The target was the HTH crp-type domain of the fumarate and nitrate reduction regulatory protein from Escherichia coli.

Target sequence: KNAEERLAAFIYNLSRRFAQRGFSPREFRLTMTRGDIGNYLGLTVETISRLLGRFQKSGMLAVKGKYITIENND

Starting minibinder: SPLNELNELFQKIIDALEEGDEEKAEKYAKKLAEVIKKNPEIDEQHVELGIFGAGQRIKERFPDDPKEYAERLAKVLSKFLDLDESDIYEILSQ

This is the structural model for those sequences.
Amino acid sequence: KNAEERLAAFIYNLSRRFAQRGFSPREFRLTMTRGDIGNYLGLTVETISRLLGRFQKSGMLAVKGKYITIENND
Amino acid sequence: SPLNELNELFQKIIDALEEGDEEKAEKYAKKLAEVIKKNPEIDEQHVELGIFGAGQRIKERFPDDPKEYAERLAKVLSKFLDLDESDIYEILSQ
Repeated sequence: KNAEERLAAFIYNLSRRFAQRGFSPREFRLTMTRGDIGNYLGLTVETISRLLGRFQKSGMLAVKGKYITIENND
Repeated sequence: SPLNELNELFQKIIDALEEGDEEKAEKYAKKLAEVIKKNPEIDEQHVELGIFGAGQRIKERFPDDPKEYAERLAKVLSKFLDLDESDIYEILSQ
């Protein structure tokens, strides 16, 4: 599993968990830093930022501060 | 930091499972739950990130039998964490 796949899978897992608790699966707030995410996923903050930018350009999601909005399909 | 301690404890649990030492695995899982309880800044997202990361580590470390280790880790963690075994296994398996 490459870096892009690991990050996408993590975000999708968060979305699924929010839905299971009755919250929005499409808009949620991260409580952790990109450094925290990087430590667990084996990714640098730079790589995470670059991948999030790529996801935004493709229309997959929007990032505003710590807020993530899943823009399209599944 | 508390998040680094969680990371280290996940690793120690996996090490204990590889050694076949279930009592040691449970000892570290209990300590992991205590760290979570004592540190309110460790919320559900942090815990799930740790579980997700442990799952990625299992796949890298045990490419021939990652499912077995994920099942064993989910069972041990479910004894002490406020998450069902099936939910933990699903996160580990991503």

All structures here were computer models of the binder with its target, so every outcome is a prediction rather than a measurement.

The first design changed H to M at position 46 and E to A at position 48, both in the binder's helix 3. H46 had rested against target M32, and E48 had formed a salt bridge with target R17. The predicted effect was negative. No reliable bound arrangement emerged, so the loss of that charge pair was only a possible cause.

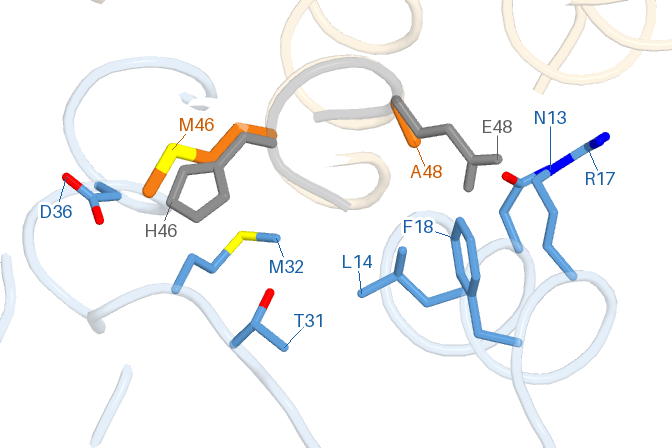
Binder changes H to M at position 46 and E to A at position 48, with old side chains gray, new ones orange, and target residues including R17 and M32 blue. These views use one predicted model apiece and draw its polar contacts as dashes; the text goes by what most predictions agree on, which may be fewer bonds.

With the start still serving as the parent sequence, the next design changed Q to E at position 45 and E to Y at position 48. Q45, also in helix 3, had lain among target L14, L30, T31 and M32, hydrogen bonding to the backbone of R29 and T31. The pair came out behind in the prediction and had no dependable placement. Glutamate lacks the donor group of glutamine's amide, which may have mattered beside the target's backbone.

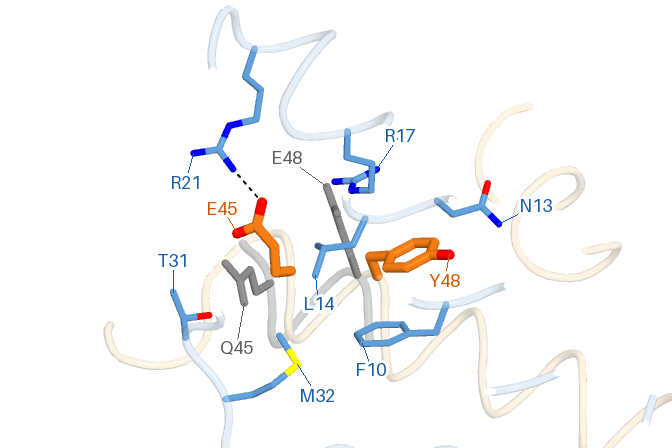
Q to E at position 45 and E to Y at position 48, with target L14, R17, T31 and M32.

Another design combined Q to Y at position 45 with L to E at position 83, replacing the same glutamine and a loop leucine that had grazed target R17. It fell far behind in the prediction. The complex was too uncertain to interpret, though a bulky ring would plausibly struggle to reproduce the amide's hydrogen bonds.

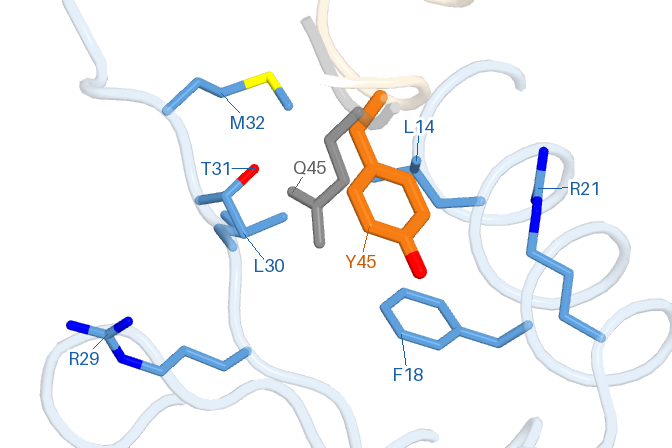
Q to Y at position 45, with target L14, F18 and R29 through M32.

Next came G to E at position 50, in helix 3, and I to S at position 91, in helix 5. G50 had scarcely reached target Y40, while I91 had leaned on target N13 and R17. The effect was predicted to be negative, and the binder could not be placed with confidence. Crowding near the tyrosine or the loss of isoleucine's nonpolar surface could have been responsible.

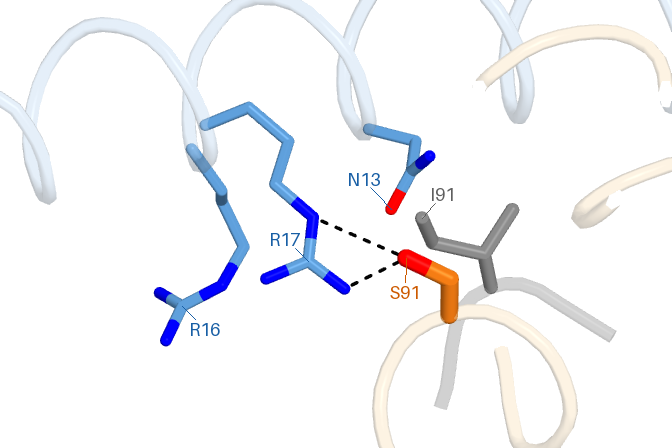
I to S at position 91, with target N13, R16 and R17.

The changes N to R at position 7 and D to N at position 87 replaced a helix 1 contact with target Y40 and a helix 5 salt bridge to target R17. This design came out about level in the prediction and was not kept. Binder R7 lay against target N39 and Y40 and hydrogen bonded to N39, but binder N87 hardly reached R17, and binder L3 stopped packing against Y40. The gains and losses may have cancelled.

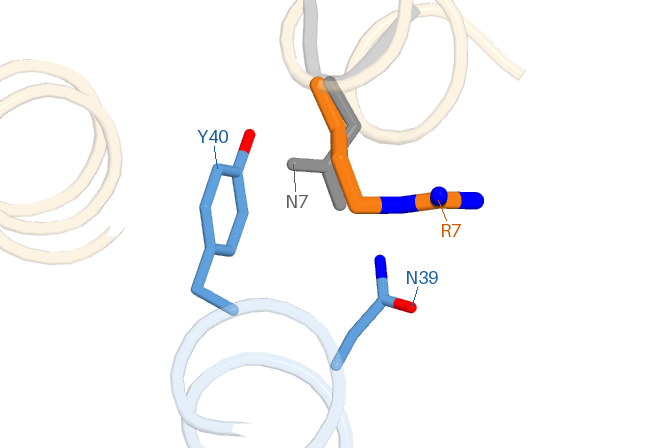
N to R at position 7, beside target N39 and Y40.

E to F at position 48 was then paired with Y to A at position 69. E48 had held its salt bridge to target R17, whereas Y69, in helix 4, had made no lasting target contact. The predicted effect was positive, and both changes entered the parent sequence. Binder F48 spread across target F10, N13, L14 and R17, while A69 stayed off the interface. The ring probably helped by covering nonpolar surface that glutamate had left unused, although the changes were not separated.

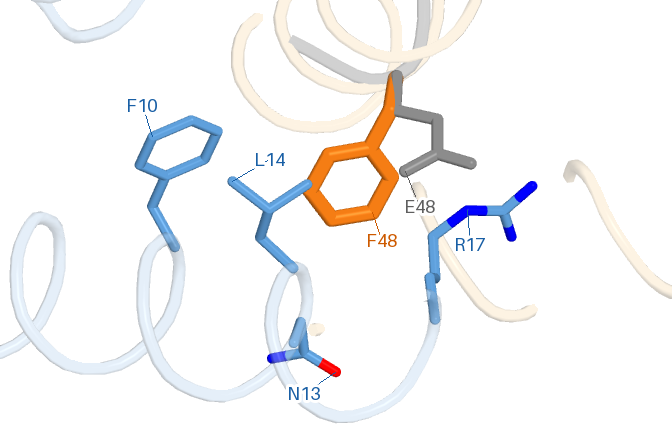
E to F at position 48, among target F10, N13, L14 and R17.

On that background, helix 3 received H to V at position 46 and G to W at position 53. H46 had been touching target T31 and M32, and G53 had just brushed target Y40 and L41. The predicted effect was strongly negative, with no trustworthy bound structure. There may have been too little room for tryptophan, and valine is also a relatively poor helix former.

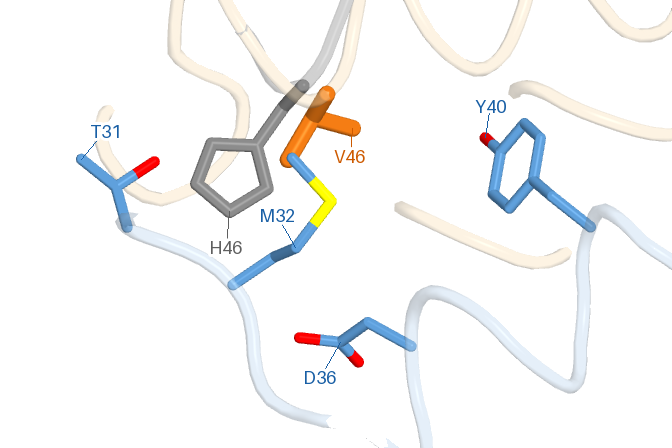
H to V at position 46, with target T31, M32, D36 and Y40.

The following design changed Q to D at position 56 and Q to H at position 94. Q56, in helix 3, had lain against target R6. The terminal Q94 had touched target N13 and hydrogen bonded through its backbone to target K1. The design came out behind in the prediction. Both replacements only skimmed those partners, and new hydrogen bonds elsewhere apparently did not compensate. Aspartate may have been too short to exploit the arginine's opposite charge.

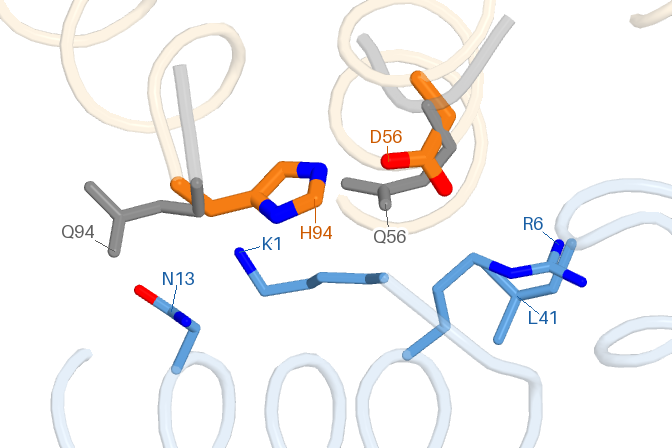
Q to H at position 94 and Q to D at position 56, with target K1, R6 and N13.

L to A at position 3 and L to A at position 49 were tried together. L3, in helix 1, had made a backbone hydrogen bond to target Y40, and L49, in helix 3, had nestled among target F10, M32, I37, Y40 and L41. This pair came out ahead in the prediction and was carried forward. Binder A49 still met target F10, M32 and Y40, while A3 touched target D36 and Y40. Binder L6 and N7 gained packing against target Y40 and N39, respectively. Smaller side chains perhaps let the helices settle more comfortably, but neither change could be credited alone.

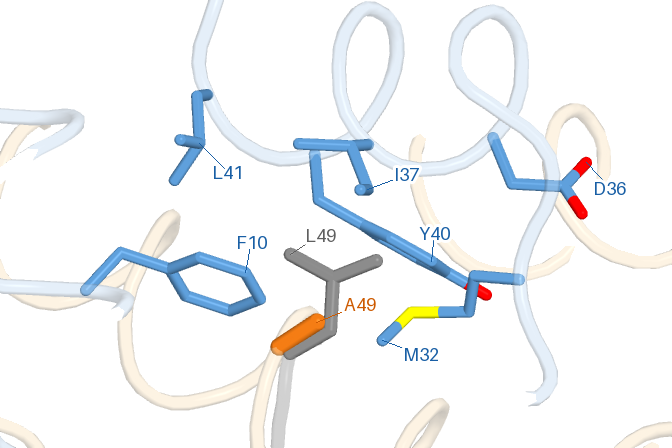
L to A at position 49, with target F10, M32, I37, Y40 and L41.

Then came L to V at position 6 and K to A at position 59. L6, in helix 1, had rested on target Y40, and K59, in helix 3, had sat near the likewise positive target K1. The predicted effect was positive, making this the parent sequence. Binder V6 kept the tyrosine contact, A59 had no persistent partner, and binder E44 and F48 both reached target F18. Relief of charge repulsion was a plausible reason, though valine's fit may also have contributed.

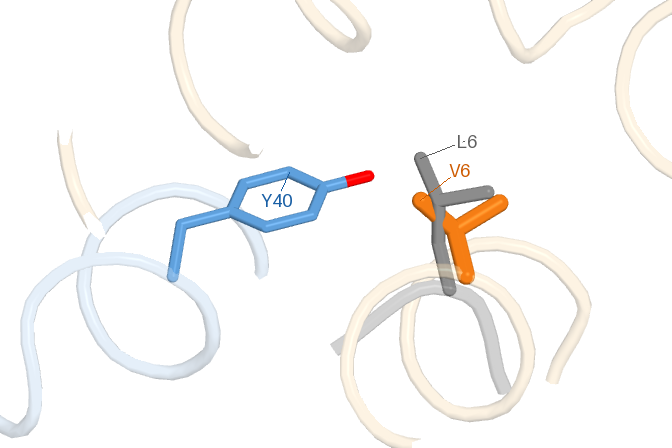
L to V at position 6, beside target Y40.

A further design made N to K at position 4 and F to N at position 48. N4, in helix 1, had grazed target N39, and F48 had covered target F10, N13, L14, R17 and F18. The predicted effect was roughly neutral, so the parent sequence stayed. Binder K4 remained peripheral, and N48 hydrogen bonded to target N13. Binder E44 regained a salt bridge to target R21 as D87 lost its own to target R17. Polar contacts may have made up for the ring, which did not appear essential here.

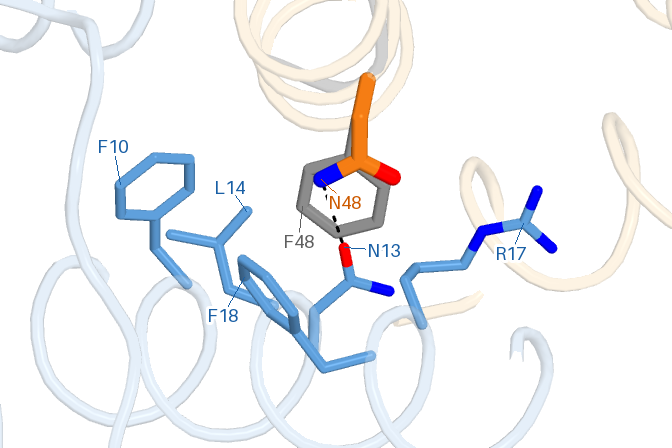
F to N at position 48, with target F10, N13, L14, R17 and F18.

D to S at position 15, in helix 1, and D to P at position 82, in a loop, replaced residues with no regular target contact. The design tied approximately with the parent sequence in the prediction and was not adopted. Neither new residue engaged the target, which probably explained the lack of effect.

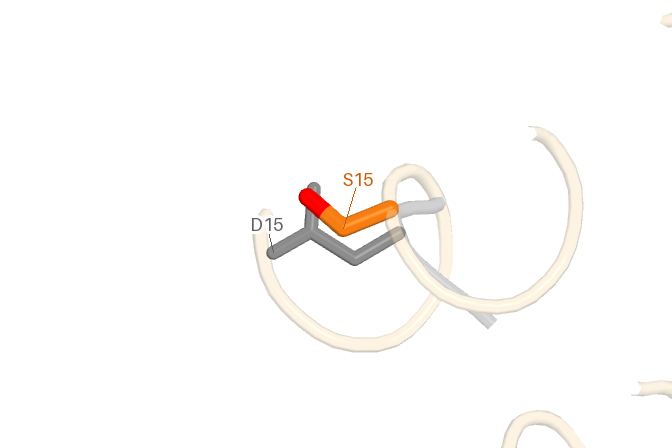
D to S at position 15, with no target residue near enough to be drawn.

G to H at position 50 and G to M at position 53 added side chains where both glycines had lightly touched target Y40, and G53 also target L41. The prediction put this design behind. Both new residues packed against Y40, and binder H50 hydrogen bonded to it. However, binder V6 lost that tyrosine, and A3 and N7 lost their hydrogen bonds to target N39. The added bulk seemed to compete with helix 1.

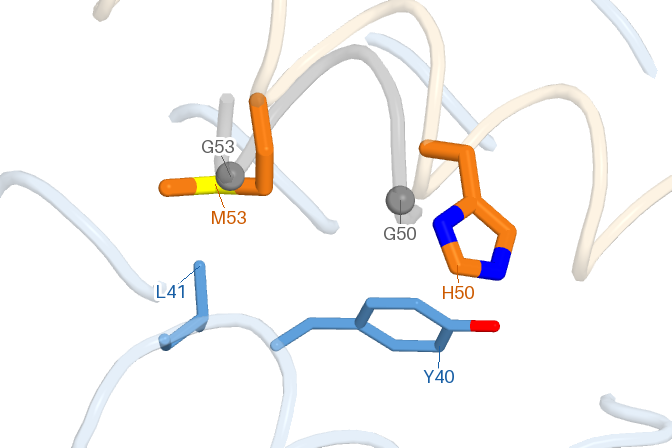
G to M at position 53 and G to H at position 50, with target Y40 and L41.

Another pairing was A to K at position 49 with Q to K at position 56. A49 had faced target F10, M32 and Y40, and Q56 had contacted target R6. It came out far behind in the prediction, without a credible docked arrangement. The likely liabilities were a charge buried in a hydrophobic patch and another placed beside an arginine.

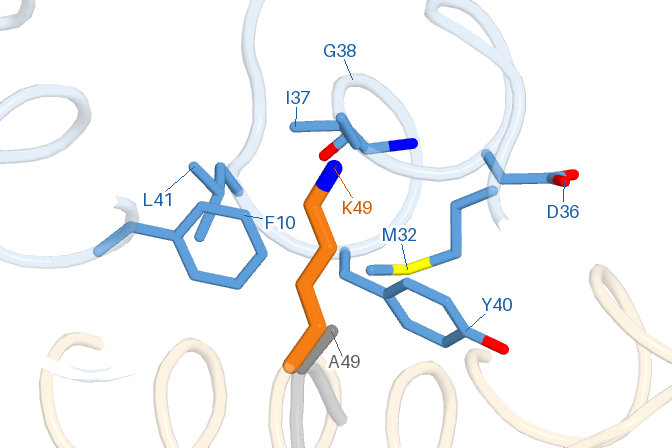
A to K at position 49, overlaid on the earlier design's pose, with target F10, M32, I37 and Y40.

Q to E at position 45 returned, now with G to V at position 53. In this parent sequence, Q45 had touched target L14, F18 and T31 and bonded to the backbone of R29 and T31, while G53 had skirted target Y40 and L41. A large negative effect was predicted. Binder E45 kept hydrogen bonds to T31 but lost the one to R29, consistent with a missing donor. V53 met target Y40 while helix 1 lost contacts with target N39, again suggesting crowding.

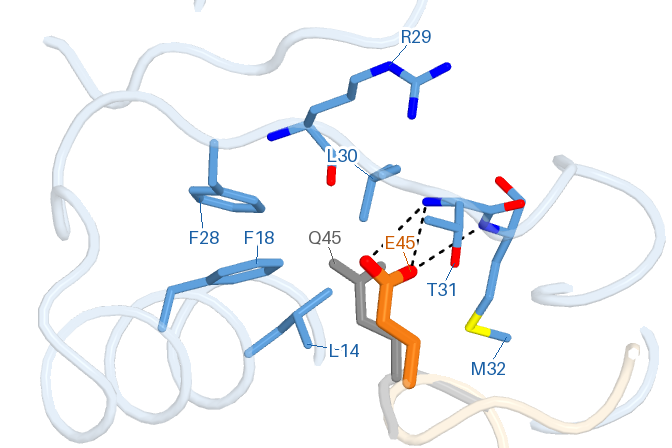
Q to E at position 45, with target L14, F18, R29 and T31.

The next changes were D to L at position 43 and A to F at position 49. D43, in the loop before helix 3, had hydrogen bonded to target T31, and A49 had sat against target F10, M32 and Y40. The design landed far behind in the prediction. Binder L43 made no stable contact, and although F49 additionally reached target L14, binder A3 and N7 lost their hydrogen bonds to target N39. The ring may have wedged helix 1 away, and losing aspartate's bond could have added to the cost.

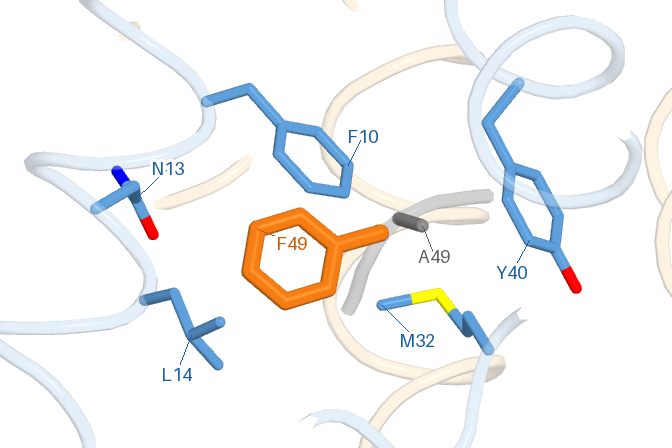
A to F at position 49, among target F10, L14, M32 and Y40.

E to I at position 44 was combined with Q to D at position 94. E44, in helix 3, had rested on target F18, and Q94 had hydrogen bonded to target K1 and N13. The predicted effect was negative. Binder I44 only grazed target R21, and D94 kept N13 but lost K1. Binder Q45 also lost target L14, and F48 lost target F10 and N13, so the changes may have unsettled the central helix.

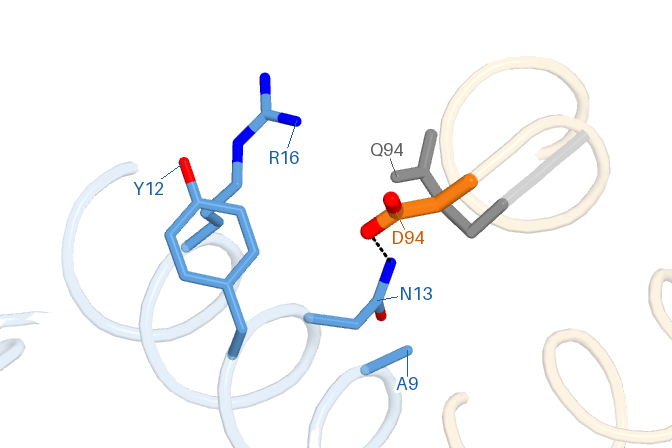
Q to D at position 94, with target A9, Y12, N13 and R16.

The best design overall carried L to A at positions 3 and 49, L to V at position 6, E to F at position 48, K to A at position 59 and Y to A at position 69. It came out far ahead of the start in the prediction, with a confidently modelled interface.

Final sequence: SPANEVNELFQKIIDALEEGDEEKAEKYAKKLAEVIKKNPEIDEQHVFAGIFGAGQRIAERFPDDPKEAAERLAKVLSKFLDLDESDIYEILSQ

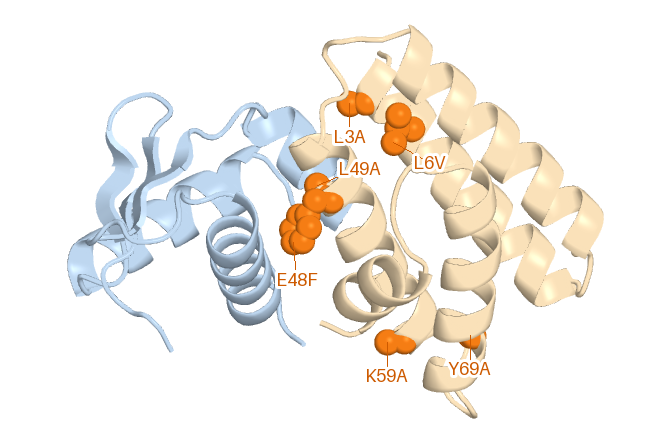
The final complex, with the target pale blue, the binder pale orange, and side chains that differ from the start as orange spheres.

Against this target, the predictions favored an interface carried by helix 3, although paired changes left individual preferences as inferences. Binder Q45 supplied an amide for the backbone of target R29 and T31, supported by D43 on target T31, E44 on target F18, and H46 on target M32, D36 and Y40. Around target F10, the favored binder residues were a small A49 and the aromatic F48 and F52. Position 52 was never varied, and a design with a hydrogen-bonding asparagine at 48 did about as well.

At the edges, the predictions favored A3, V6 and N7 seated along target N39 and Y40, with glycines at binder positions 50 and 53 leaving room. The best design also kept glutamines at 56 and 94, an acidic D87 opposite target R17, and an uncharged residue at 59, where lysine had approached target K1. The predictions argued against replacing Q45, putting bulk or charge at 49, and enlarging 50 or 53, even where a larger side chain made new contacts of its own.